Fitting a nanobody to shikimate kinase

This site on shikimate kinase poses a problem of mixed chemistry. Greasy side chains on its helices and loops lie among acidic and basic ones, so a binder must cover nonpolar surface without stranding a charge away from water. No binding measurements enter this account: every structure and outcome is computed.

Target sequence: MQSDQVRNIILVGFMASGKSSVARAISRRCHWPRIDADEEIVTRARKPISEIFKDSGEDAFRTLEREVVSDICSETGRIISPGGGSFMDEENRRVMLECGTVFYLSAQPETIHWRITRGNPNAPVRPLLGAGNPLARIKELLAERAPVYSQAHHKVETDGLTSDQVAQAILKICGPGIRQYI

Starting nanobody: DVQLVESGGGLVHPGGSLRLSCAASGRTSSIYHMGWFRQAPGKDREFVAAINLEIDYAYYADSVQGRFTISRDNDKNSVYLQMNSLKPEDTAVYYCAASMLEEVELKEEDFAYWGRGTQVTVSS

Residues are numbered sequentially along each chain, without an antibody numbering scheme. The nanobody starts with its binding loops spread across the site: CDR1 by target E58 and D59, CDR2 by target M15, I116 and R137, and CDR3 reaching target I49, S50 and F53. Each round swaps nanobody residues in the working design, the best so far, and compares the result with it.

1. Problem: Is A112N, in CDR3, predicted to make the nanobody a weaker binder? Solution: Yes, far weaker. A112 rests against target S50, whereas asparagine leans on target K54 instead. The larger amide probably fits poorly so close to the helix. The swap is dropped.

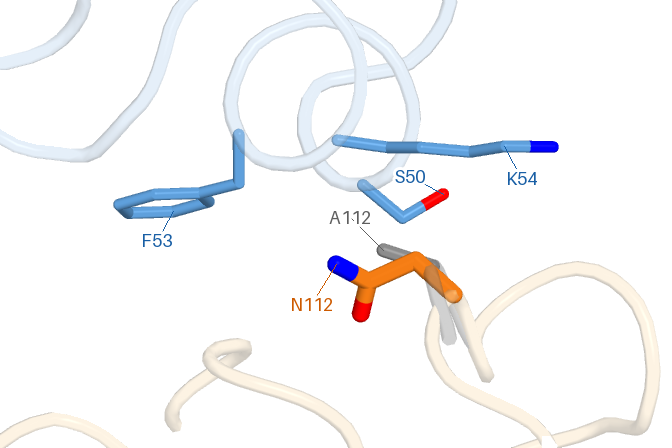
A112N near target S50, F53 and K54, with the old side chain gray, the new one orange and target residues blue. These views use one predicted model apiece and draw its polar contacts as dashes; a bond that most other predictions lack is treated as absent in the text.

2. Problem: With S30G in CDR1, I55F and Y57F in CDR2, and D110I in CDR3, would the modelled grip be firmer? Solution: No, much looser, and no reliable bound structure emerges. Glycine cannot repeat the S30 side chain's hydrogen bonding near target E58, phenylalanine lacks the Y57 hydroxyl, and a ring may crowd the spot I55 fills against target M15 and I138. No single swap can be blamed, and none is kept.

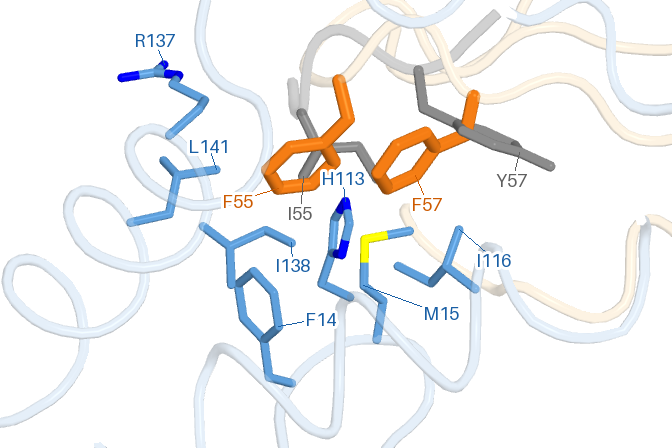
I55F and Y57F near target M15, I116 and I138.

3. Problem: Do D56E, Y57N and A58V in CDR2, with L101M in CDR3, weaken or strengthen predicted binding? Solution: They weaken it. The nanobody repositions, with E56 only grazing the target around G132. N57 still meets target I116 but loses the tyrosine's hydrogen bonds, and M101 leaves target I49 and F53. A new contact from V58 to target G130 apparently cannot compensate, and the set is discarded.

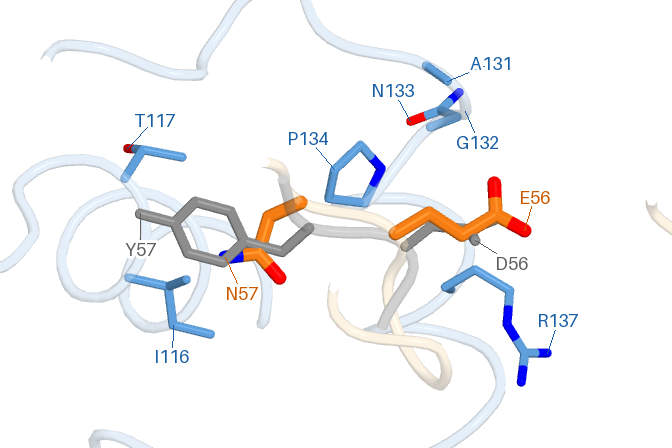
Y57N and D56E near target I116, G132 and R137.

4. Problem: Would D56G alone help or hurt the modelled interaction? Solution: Hurt. D56 lies against target G132 and R137, while glycine merely brushes the area. An acid beside arginine is plausibly useful, and glycine may also loosen CDR2. Aspartate stays.

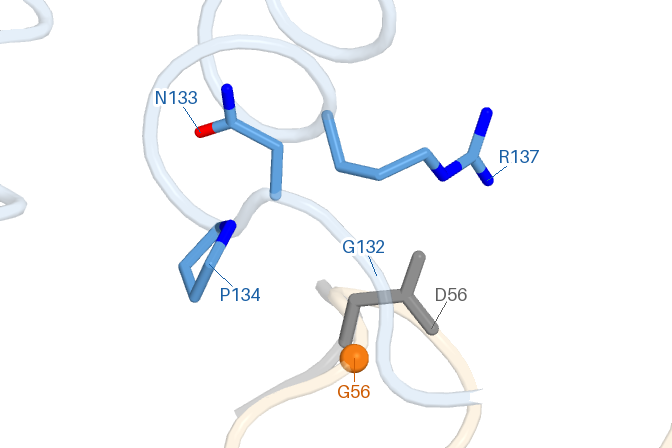
D56G near target G132, P134 and R137.

5. Problem: Is A112S, in CDR3, positive, negative or null for predicted affinity? Solution: Positive, most likely. Serine preserves the contact with target S50, adds a hydrogen bond to its backbone and reaches target K54. Nanobody M100 also gains target E58, and Y113 gains target F53. A hydroxyl seems small enough to fit where asparagine does not. A112S joins the working design.

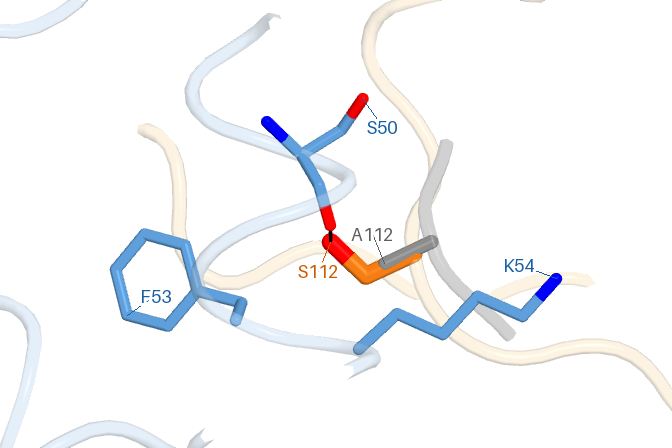
A112S near target S50, F53 and K54.

6. Problem: Do N52R and Y57L in CDR2, with M100V and L106Y in CDR3, give a weaker predicted binder? Solution: No, a stronger one. The nanobody settles differently: R52 lies against target M15, which asparagine only skims, and L57 trades target I116 for T117, P127 and P134. V100 retains target F53, while Y106 and framework F47 gain target V125. Broader nonpolar coverage may outweigh the lost hydrogen bonds from nanobody S30 and E102. All four swaps carry forward, with the credit shared.

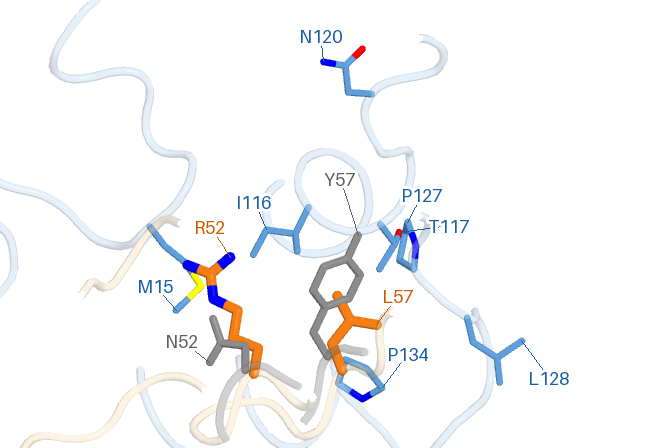
Y57L and N52R near target M15, T117, P127 and P134.

7. Problem: Given R52D and Y59F in CDR2, plus V100I and E103F in CDR3, would the nanobody be expected to hold more firmly? Solution: No, far less firmly, with no trustworthy placement on the target. R52D puts a short acid where a long side chain covers target M15, and Y59F removes a hydroxyl from the ring lying along target V125 and P127. The charge reversal is a reasonable suspect, but it is not tested alone. The set is rejected.

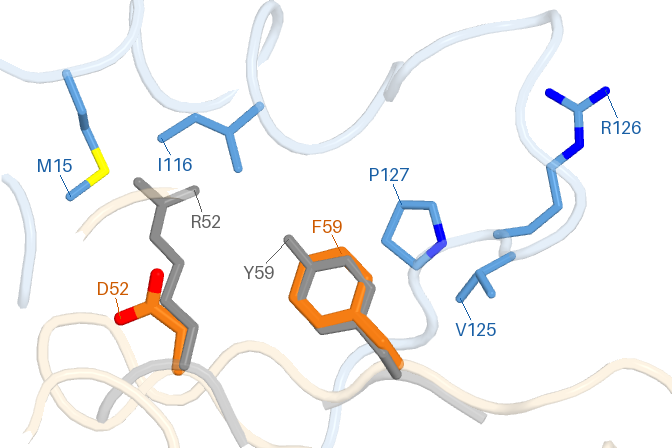
Y59F and R52D near target M15, V125 and P127.

8. Problem: Does R27T, in CDR1, weaken or strengthen computed binding? Solution: It weakens it. R27 forms a salt bridge with target D59. Threonine, short and neutral, makes only glancing contact with target E58, so the missing charge pair is the likely cost. Arginine remains.

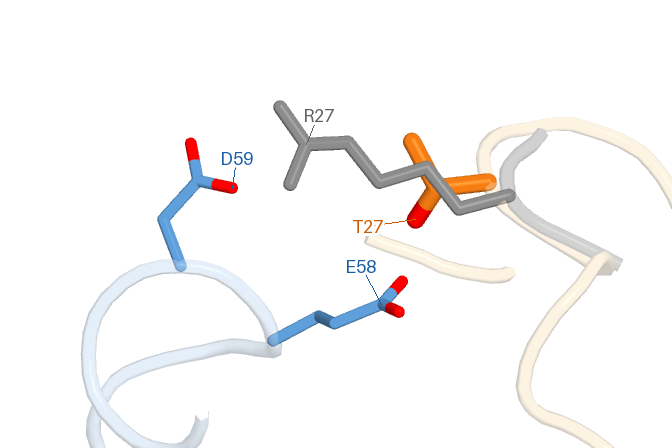
R27T near target E58 and D59.

9. Problem: Would S112R, in CDR3, help or hurt the predicted interaction? Solution: Hurt, badly, leaving the bound arrangement uncertain. Serine sits snugly against target S50 and hydrogen-bonds to its backbone. Arginine would bring bulk there, along with a positive charge near target K54. Taken with A112N, this suggests room for only a small residue. Serine stays.

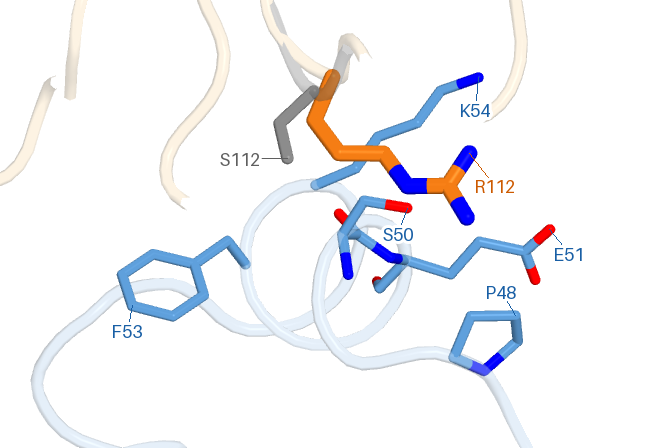
S112R near target S50, E51 and K54, with the variant laid onto the earlier design's pose.

10. Problem: Rate L101G, in CDR3, as positive, negative or null for expected affinity. Solution: Negative, most likely. Leucine meets target I49, a natural pairing of branched hydrocarbons. Glycine has no side chain to offer and loses touch with the target, presumably leaving that greasy spot uncovered. Leucine is retained.

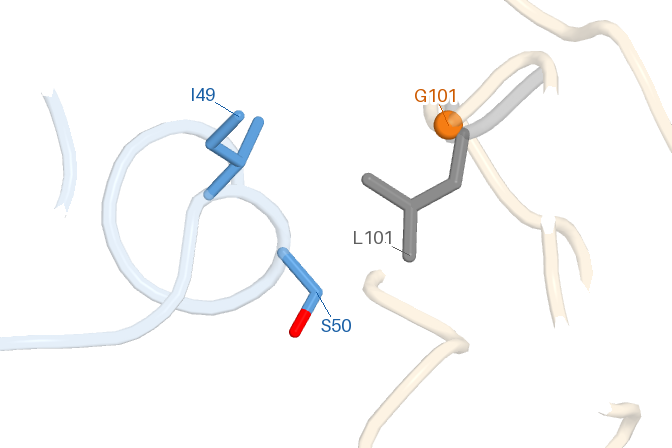
L101G near target I49 and S50.

11. Problem: Does A58F, in CDR2, make for a weaker binder in the prediction? Solution: No, a stronger one. The backbone hydrogen bond between this position and target L128 survives, and the ring adds contact with target A131. Nanobody S112 also regains target K54. The likely benefit is extra nonpolar burial beside an intact backbone pairing. A58F enters the working design.

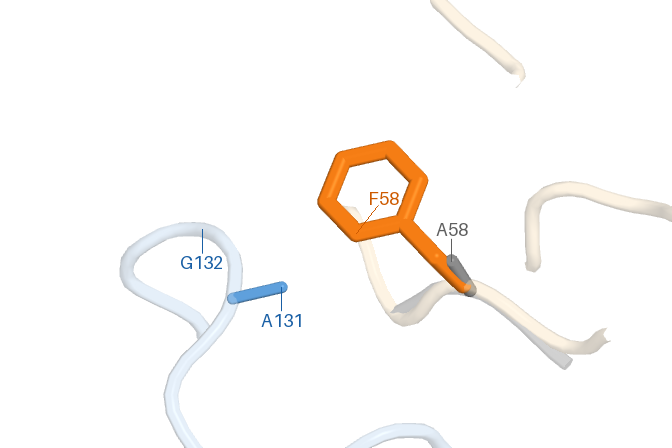
A58F near target A131 and G132.

12. Problem: With E54Q, F58M and Y59N in CDR2 and D110S in CDR3, would the predicted hold be firmer? Solution: No, less firm. Q54 keeps its contacts with target R137 and L141 but forfeits the salt bridge to target R145, which nanobody E102 takes up. M58 lacks the backbone bond to target L128, and N59 abandons the target's V125 to P127 stretch. Position 110 stays marginal. Any of the losses could contribute, and none of the swaps is kept.

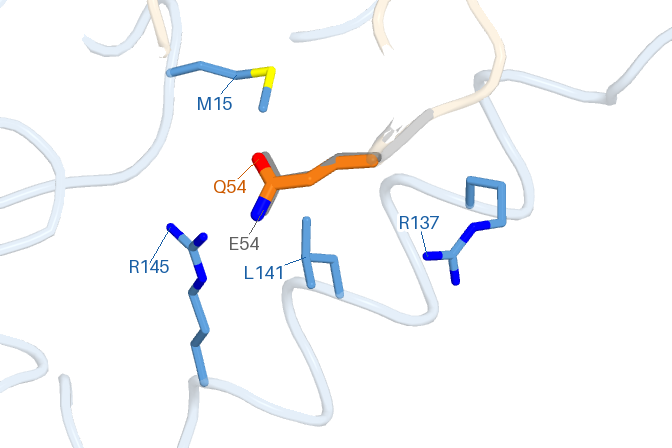
E54Q near target R137, L141 and R145.

13. Problem: Does Y113I, in CDR3, weaken or strengthen modelled binding? Solution: It weakens it greatly. Tyrosine only brushes target F53, so its direct contact does not explain so large a drop. Nanobody D1, I55 and S112 also lose interactions, including the S112 hydrogen bond to target S50, hinting that the ring supports the loop's shape. Tyrosine stays.

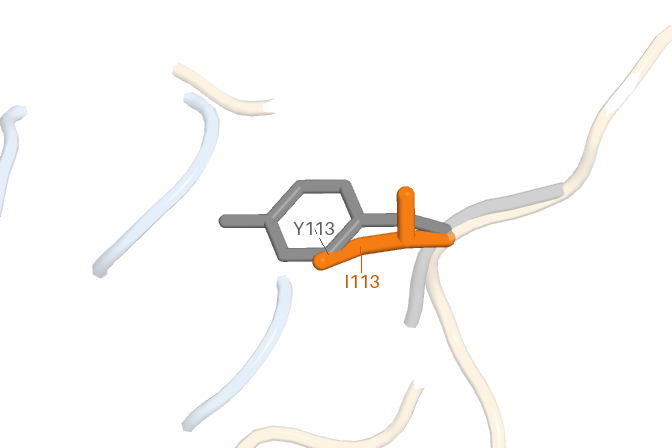
Y113I, with the old binder laid onto the new pose and no target residue close enough to draw.

14. Problem: Would L57Y in CDR2, with E105Q, Y106L and F111Y in CDR3, help or hurt predicted binding? Solution: Hurt, by a wide margin. The nanobody moves, and Y57 and Q105 hydrogen-bond to target N120, while position 111 remains peripheral. However, position 57 leaves target P127 and P134, L106 and F47 are off target V125, and F58 loses its bond to target L128. The new polar contacts seem a poor exchange for that loop coverage. The set is dropped.

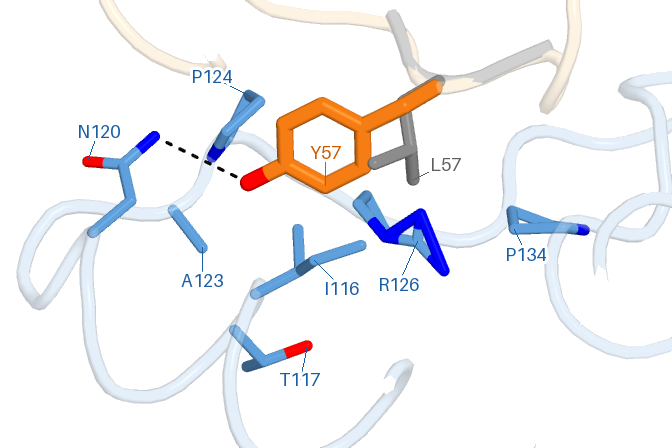
L57Y near target I116, N120 and P134.

15. Problem: Is H33N, in CDR1, positive, negative or null for computed affinity? Solution: Null, most likely. Neither residue makes lasting contact with the target, which probably explains the tolerance, although nanobody I55 slips off target P134. The working design keeps histidine.

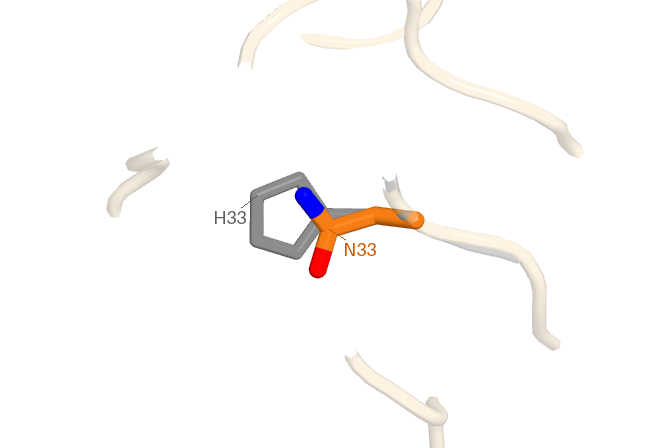
H33N, with no target residue close enough to draw.

16. Problem: Is R27L, in CDR1, expected to yield a weaker binder? Solution: Yes, much weaker. Leucine cannot pair with target D59 and makes no stable target contact. Nanobody D1 also lets go of target G57 and E58, though S30 recovers its hydrogen bond to target E58. Together with R27T, this suggests that the acidic patch favors a long, positive partner. Arginine stays.

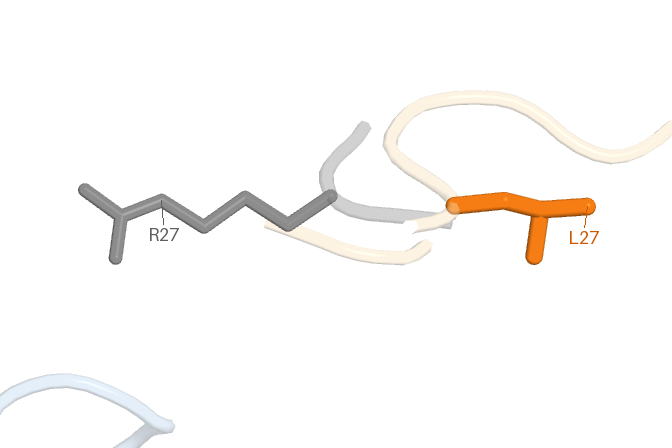
R27L, with the old binder laid onto the new pose and no target residue close enough to draw.

17. Problem: With V100M in CDR3, would the modelled nanobody hold on more firmly? Solution: No, about as firmly as before. Either side chain meets target F53. Nanobody S30 and Y113 gain hydrogen bonds, while I55 loses target I138 and S112 trades some contact with target S50 for F53. These changes appear to cancel, suggesting that M100V is not the main source of the gain in round 6. Valine stays.

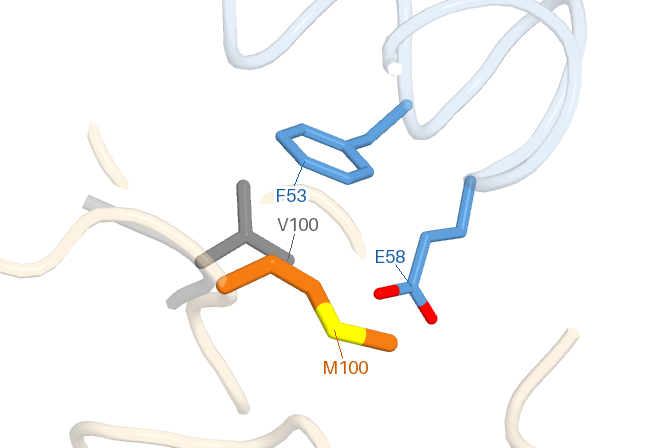
V100M near target F53 and E58.

The best design overall comes from round 11 and carries N52R, Y57L, A58F, M100V, L106Y and A112S. It is predicted to bind far better than the starting nanobody, with a confidently modelled interface.

Final nanobody: DVQLVESGGGLVHPGGSLRLSCAASGRTSSIYHMGWFRQAPGKDREFVAAIRLEIDLFYYADSVQGRFTISRDNDKNSVYLQMNSLKPEDTAVYYCAASVLEEVEYKEEDFSYWGRGTQVTVSS

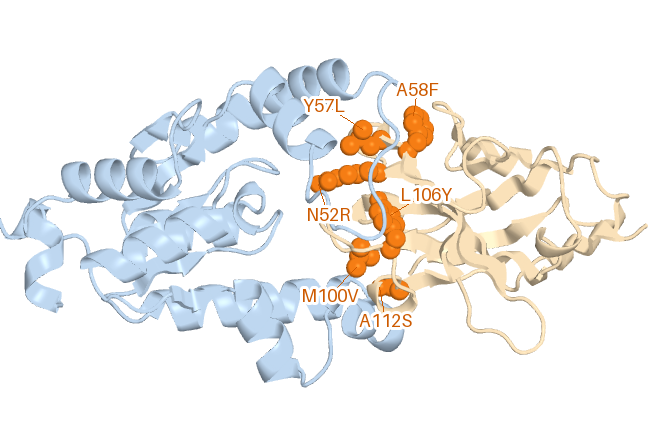
The final complex, with the target pale blue, the binder pale orange and side chains that differ from the start as orange spheres.

What does this target want from a binder? The predictions favor broad nonpolar coverage of its V125 to P134 loop, supplied by nanobody F47, L57, Y59, Y60, Y106 and especially an aromatic residue at 58, whose backbone pairs with target L128. Nanobody R52 and I55 cover target M15, with I55 also reaching the neighboring helices. Charges belong opposite their partners: nanobody R27 at target D59, and nanobody E54 at target R145. The support for R52, E54, L57, Y59 and Y106 comes from contacts and grouped swaps, so their individual worth is less certain.

Along the target's I49 to K54 helix, the predictions favor leucine at nanobody 101, valine or methionine at 100, and a small hydroxyl at 112, with the E109 backbone bonding to target S50 and tyrosine retained at 113. They disfavor bulk at 112, neutral replacements at 27, glycine at 56 or 101, and giving up coverage of the target's loop for hydrogen bonds to its N120.